User: The target is the sulfur carrier protein ThiS from Bacteroidota.

Target sequence: MNVIVNNKTVELPDAAGINALLAQLNITSPQGIAIAINEQVLPKSEWESCTLKNNDAVLLIRATQGG

Starting antibody Fv, numbered sequentially along each chain: VH: QVQLVQSGAEVKKPGASVKVSCKASGYTFTYVYIHWVRQAPGQGLEWMGETVLRVDFTTYNEKFKGKATMTRDTSTSTAYMELSSLRSEDTAVYYCTIDDGSYNALEYWGQGTLVTVSS VL: DIVMTQTPLSLSVTPGQPASISCRSSQSIDPNSPLGSLEWYLQKPGQSPKLLIYKVSNRASGVPDRFSGSGSGTGFTLKISRVEAEDVGVYYCFQLSVIPGTFGGGTKLEIK

A model of the two together, with the target as the first chain:
Amino acid sequence: MNVIVNNKTVELPDAAGINALLAQLNITSPQGIAIAINEQVLPKSEWESCTLKNNDAVLLIRATQGG
Amino acid sequence: QVQLVQSGAEVKKPGASVKVSCKASGYTFTYVYIHWVRQAPGQGLEWMGETVLRVDFTTYNEKFKGKATMTRDTSTSTAYMELSSLRSEDTAVYYCTIDDGSYNALEYWGQGTLVTVSS
Amino acid sequence: DIVMTQTPLSLSVTPGQPASISCRSSQSIDPNSPLGSLEWYLQKPGQSPKLLIYKVSNRASGVPDRFSGSGSGTGFTLKISRVEAEDVGVYYCFQLSVIPGTFGGGTKLEIK
């Protein structure tokens, strides 16, 4: 499946979660990153339970230390 | 082709405010990062902060928290930076610049807006 | 804050000769971060800054191939293989992988 990350298409396995996205982007530490999906910020506590859908719009956002 | 046009030079007295505009054309305004960078006379460049325009999310350099307020109006494709409680050390050229995701870098720059604060 | 230290502060170069500008960061910079990495900018006299190099070593569109970037970790270099008169200005390295974004102090390039 494909998602759009900061205006770029990223290919992911079907039913991929946030951790699969971060791995695909070579992000080894999520410190200083916030994520929004379809214009809604996704709290870090919800990252492990989130399943991305085809054509989801994902924004990687720089956050201050501690995210 | 992206173009950024900033509002004209401003002369202000200490304690006043100023609002600098940055109108963008030739892009989709819905997904870009707009940054503000200042340059005091004869000095180097200093990053002030960024606004994620699609989510209305702004991150400031801590140095400018409380001094600068960065906003946007997607209907007019215009970003704004307001500087409050101006002091003489706020005299600088203020640039807007856009990262549209192509390079994840400050690819397009406005012409700069000179703000002069003098008594 | 990541401190970006540029050397030299100024260069005076005979046209056609090479130039090299160094940038050292106080912390390691990931060259492949999707949120930004090590970049080089040129500000020509009286102009806005212009992007030259992104992600350490990639030339932006329209940048001549005489410009090249390299480095890893905390040490980065911009090279101009043959300096031309149009290359005059102040060069800045920049990072925004860690907030706040920080520029180097600048390196002024002049023709002698």

Reply: Every structure and outcome here is a computed prediction, not a laboratory measurement.

User: The first candidate is VL Pro31→Ile, at a CDR-L1 position with no steady target contact. What happens?

Reply: Predicted binding is about the same. Isoleucine finds no lasting contact either, which probably explains the indifference. The starting design remains the parent.

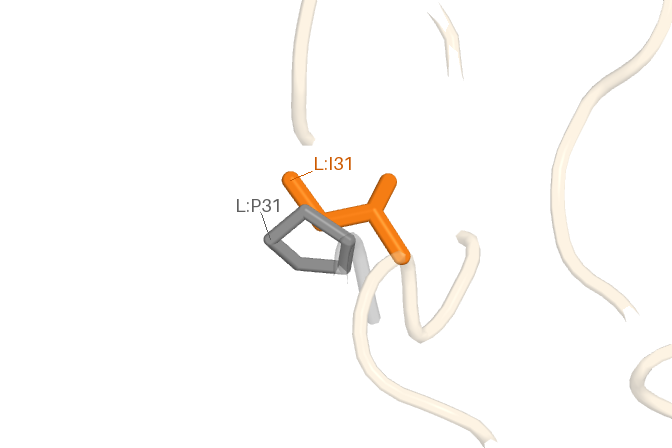
VL Pro31→Ile, with the old side chain gray and the new one orange; target residues, blue in other close-ups, are too distant to appear. Each close-up shows one of several predicted models, with close polar atoms joined by dashes; a bond that most other predictions lack is treated as absent in the text.

User: What about VH Glu50→Arg with VL Leu35→Phe? The glutamate forms a salt bridge with target Arg62, and the leucine rests against target Ile33, Leu60 and Arg62.

Reply: This candidate is a far poorer predicted binder. No reliable pose emerges. Charge repulsion from arginine and crowding by phenylalanine are both plausible, but their effects cannot be separated.

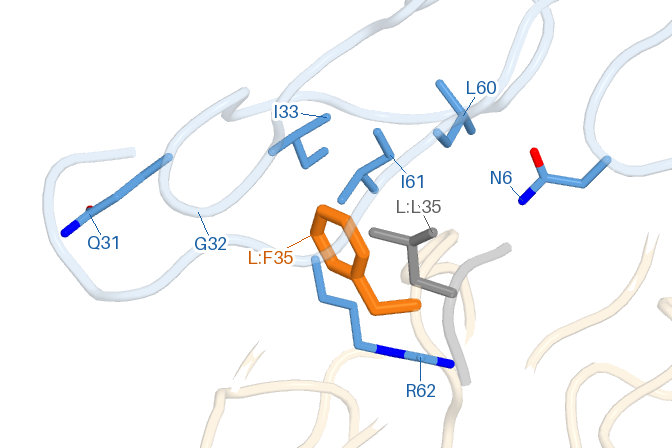
VL Leu35→Phe laid onto the parent's pose, near target Ile33, Leu60 and Arg62.

User: VH Ser102 in CDR-H3 hydrogen-bonds through its backbone to target Lys8. How does Ser102→Thr fare?

Reply: It is computed to be neutral, so the parent stays. Threonine keeps that bond, as expected for a main-chain contact.

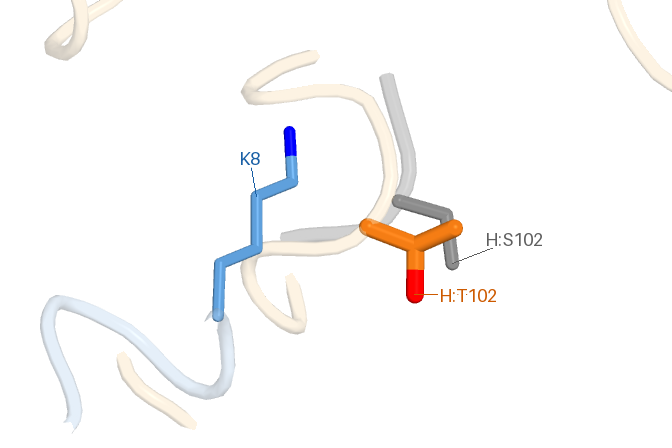
VH Ser102→Thr beside target Lys8.

User: And VH Thr59→Glu in CDR-H2, where threonine only grazes target Arg62 and Thr64?

Reply: Predicted binding hardly moves. Glutamate meets target Ala63 and hydrogen-bonds to target Thr64, but the cost of shedding water may offset those gains. The edit is dropped.

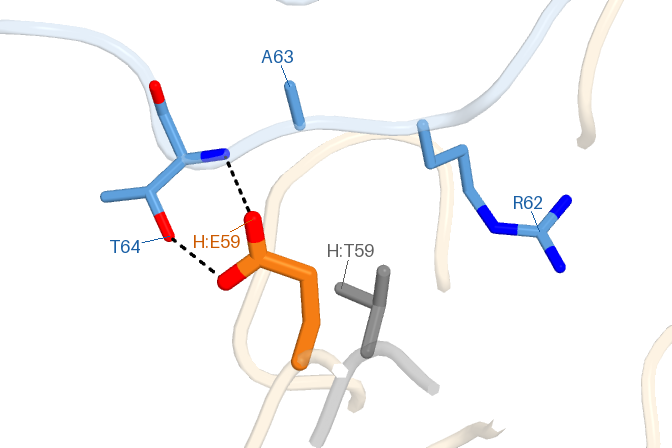
VH Thr59→Glu with target Arg62, Ala63 and Thr64.

User: VL Leu96 in CDR-L3 lies against target Arg62. What does Leu96→His do?

Reply: The candidate is predicted to bind much like the parent, which stays. Histidine still touches that arginine and adds a backbone hydrogen bond to it, while contacts lost elsewhere may balance this.

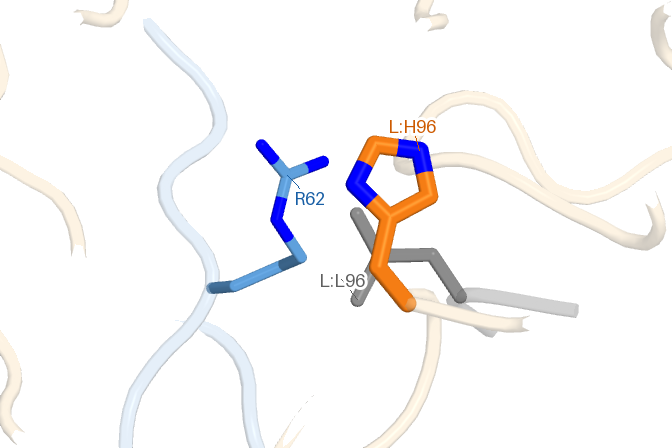
VL Leu96→His beside target Arg62.

User: How about VH Tyr31→Leu in CDR-H1? Tyrosine touches target Asn7 and Leu59, and its backbone bonds to the asparagine.

Reply: The computed effect is negligible, and the parent is unchanged. Leucine retains only the packing against target Asn7, so the other contacts seem dispensable in this parent.

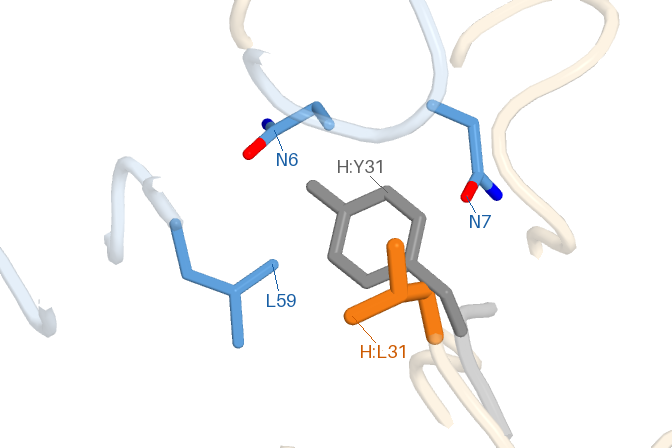
VH Tyr31→Leu with target Asn6, Asn7 and Leu59.

User: What of VH Ser102→Ile, back at the serine whose backbone bonds to target Lys8?

Reply: Predicted binding stays level, so serine remains. Isoleucine loses the bond and merely brushes the lysine, suggesting that this contact contributes little.

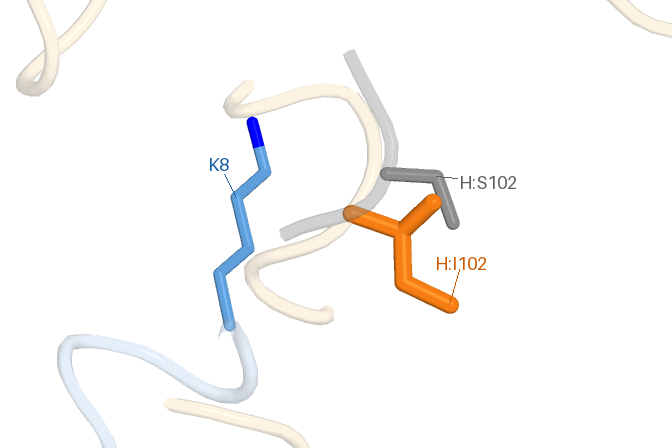
VH Ser102→Ile beside target Lys8.

User: Next is VH Tyr33→Phe with VL Ile99→Val. The tyrosine hydrogen-bonds to target Asn6 and the backbone of target Leu60; the isoleucine touches target Arg62 and Ala63. What follows?

Reply: The pair gives a better predicted binder and becomes the parent. Phenylalanine settles against target Leu59 and Ile61, valine keeps target Arg62, and VH Tyr31 now reaches target Glu39. Losing the hydroxyl may let the ring fit the hydrophobic strand, though neither edit can be credited alone.

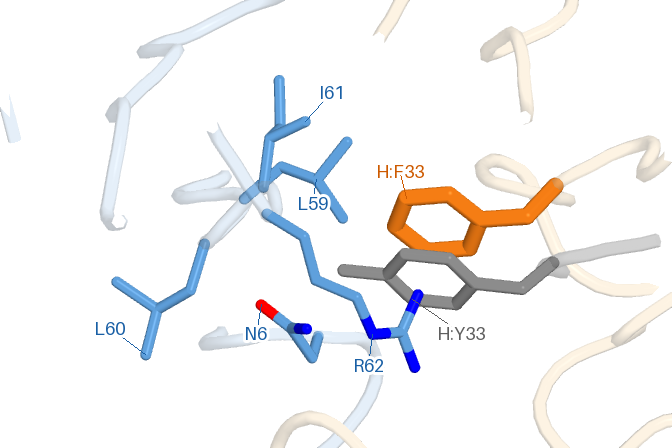
VH Tyr33→Phe with target Asn6, Leu59, Leu60 and Ile61.

User: VH Phe33 and VH Val52 now both contact target Leu59 and Ile61. What about Phe33→Leu with Val52→Leu?

Reply: Together they are computed to be unfavorable and are discarded. VH Leu33 only skims target Arg62, and VH Leu52 keeps just target Ile61. Hydrophobicity alone seems insufficient without the shape to cover this patch.

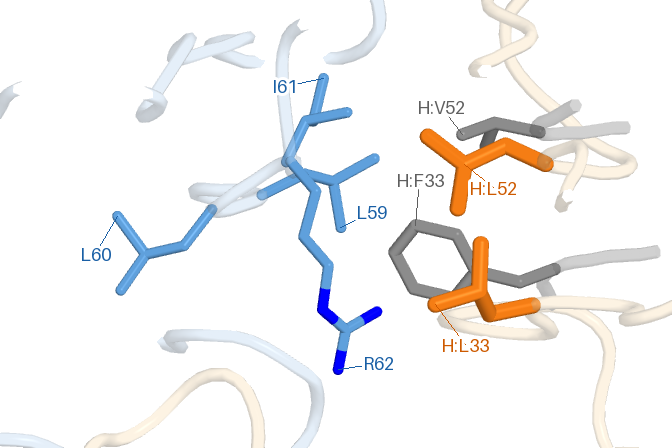
VH Phe33→Leu and Val52→Leu with target Leu59, Ile61 and Arg62.

User: In this parent, VL Leu96 both touches target Arg62 and bonds to it through the backbone. How does Leu96→Gln compare?

Reply: There is no real change in predicted binding, so leucine stays. Glutamine adds a side-chain hydrogen bond to the arginine, perhaps merely replacing one to water.

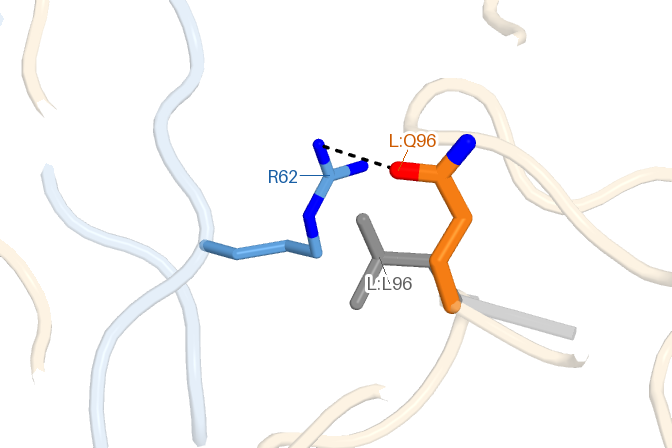
VL Leu96→Gln beside target Arg62.

User: And VL Leu35→Lys? Leucine sits against target Ile33, Leu60 and Arg62, with a backbone bond to the arginine.

Reply: That makes a poorer predicted binder, and the parent stands. Lysine still touches target Arg62 but loses the bond and both hydrophobic partners. A charged tip probably suits this nonpolar spot badly.

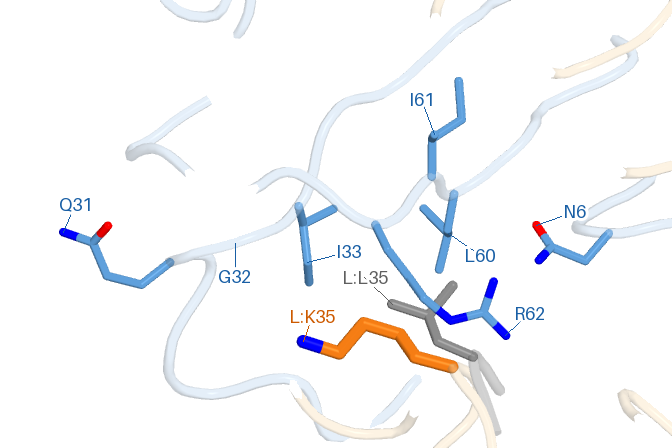
VL Leu35→Lys with target Ile33, Leu60 and Arg62.

User: What does VL Leu96→Asn do, given leucine's packing and backbone bond with target Arg62?

Reply: The edit is computed to be favorable and joins the parent. Asparagine touches the arginine without that bond, and VL Val99 gains target Ala63. Glutamine also brings that gain, so the contacts do not explain the difference.

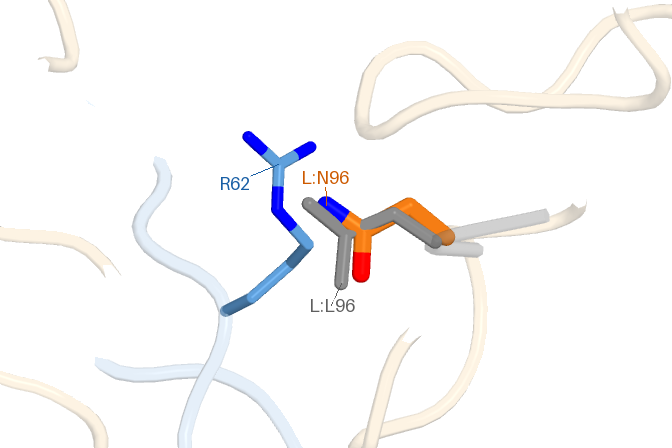
VL Leu96→Asn beside target Arg62.

User: How about VH Phe33→Gln with VH Val52→Arg, replacing two residues that cover target Leu59 and Ile61?

Reply: The result is a far poorer predicted binder, so neither edit is kept. Glutamine makes no stable contact, and arginine reaches only target Ile61. Polar and charged groups likely match this hydrophobic surface poorly, though their separate effects are unknown.

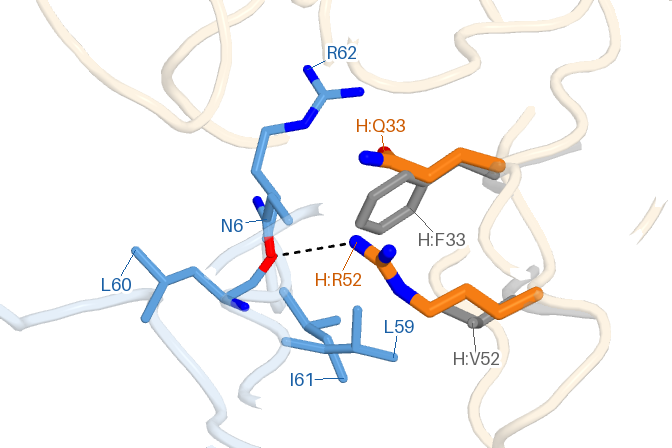
VH Phe33→Gln and Val52→Arg with target Leu59 and Ile61.

User: And VH Val52→Pro alone, at that same valine over target Leu59 and Ile61?

Reply: This is a far better predicted binder and the new parent. Proline keeps both contacts, while VH Tyr31 gains a hydrogen bond to the side chain of target Glu39 and VL Val99 reaches target Thr64. The ring may hold CDR-H2 in a suitable shape, since its own partners are unchanged.

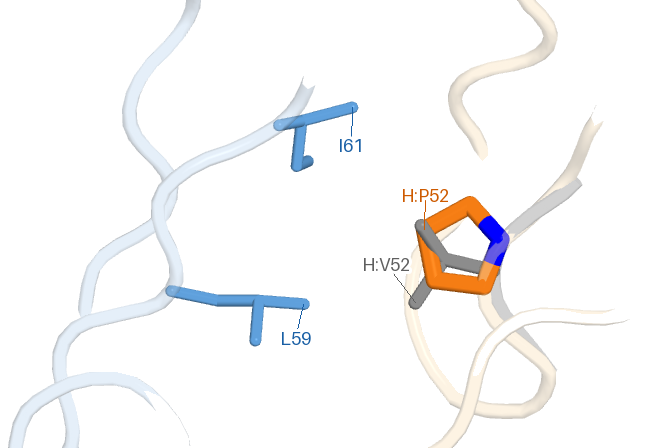
VH Val52→Pro with target Leu59 and Ile61.

User: What about VH Tyr31→Phe with VH Pro52→Thr? Tyrosine bonds to target Asn7 and Glu39 and touches target Ala57 and Leu59; proline covers target Leu59 and Ile61.

Reply: The combination is computed to be strongly unfavorable and is dropped. Phenylalanine, lacking the hydroxyl, loses target Glu39, and threonine loses target Leu59. Either loss, or a looser loop, could be responsible.

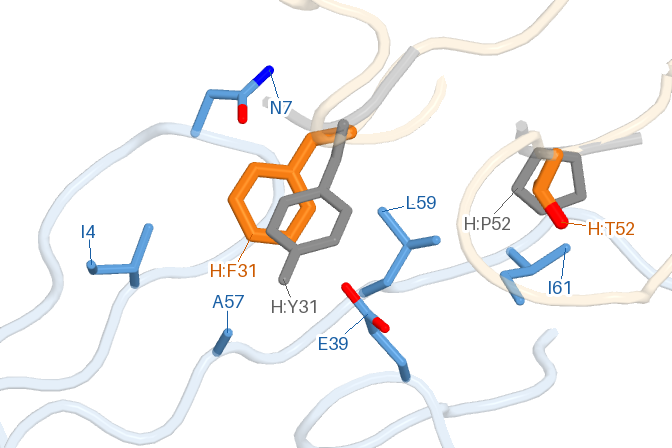
VH Tyr31→Phe and Pro52→Thr with target Asn7, Glu39, Ala57, Leu59 and Ile61.

User: Which design is best overall, and what does this target want?

Reply: The best carries VH Tyr33→Phe, VH Val52→Pro, VL Leu96→Asn and VL Ile99→Val, and is a far better predicted binder than the start.

Its sequence: VH: QVQLVQSGAEVKKPGASVKVSCKASGYTFTYVFIHWVRQAPGQGLEWMGETPLRVDFTTYNEKFKGKATMTRDTSTSTAYMELSSLRSEDTAVYYCTIDDGSYNALEYWGQGTLVTVSS VL: DIVMTQTPLSLSVTPGQPASISCRSSQSIDPNSPLGSLEWYLQKPGQSPKLLIYKVSNRASGVPDRFSGSGSGTGFTLKISRVEAEDVGVYYCFQNSVVPGTFGGGTKLEIK

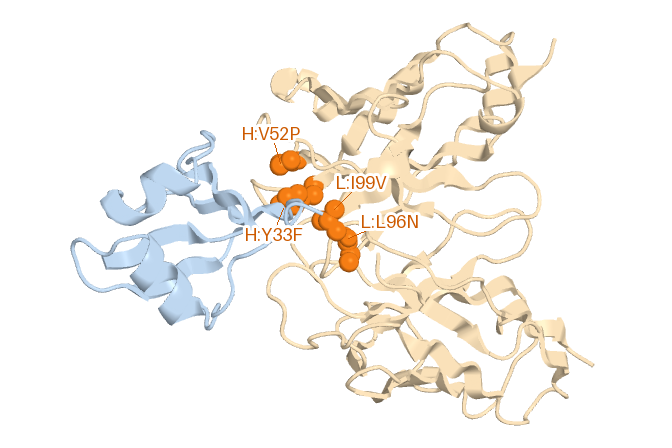
The final complex, with the target pale blue, the binder pale orange and side chains that differ from the start as orange spheres.

The predictions favor well-fitted hydrophobic cover for the target strand: phenylalanine at VH 33 and proline at VH 52 over target Leu59 and Ile61, and leucine at VL 35 against target Leu60. Around target Arg62, they favor asparagine at VL 96, alongside the salt bridge from VH Glu50 and packing from VL Val99. VH Tyr31 and VH Arg54 supply polar partners for target Glu39. The evidence for VH 33, VH 50 and VL 99 comes only from paired edits, and VH 54 is untested.

The predictions argue against charged or polar side chains over the hydrophobic strand, leucines at both VH 33 and VH 52, and possibly positive charge facing target Arg62. Extra hydrogen bonds at VH 59 or VL 96 bring no computed gain by themselves.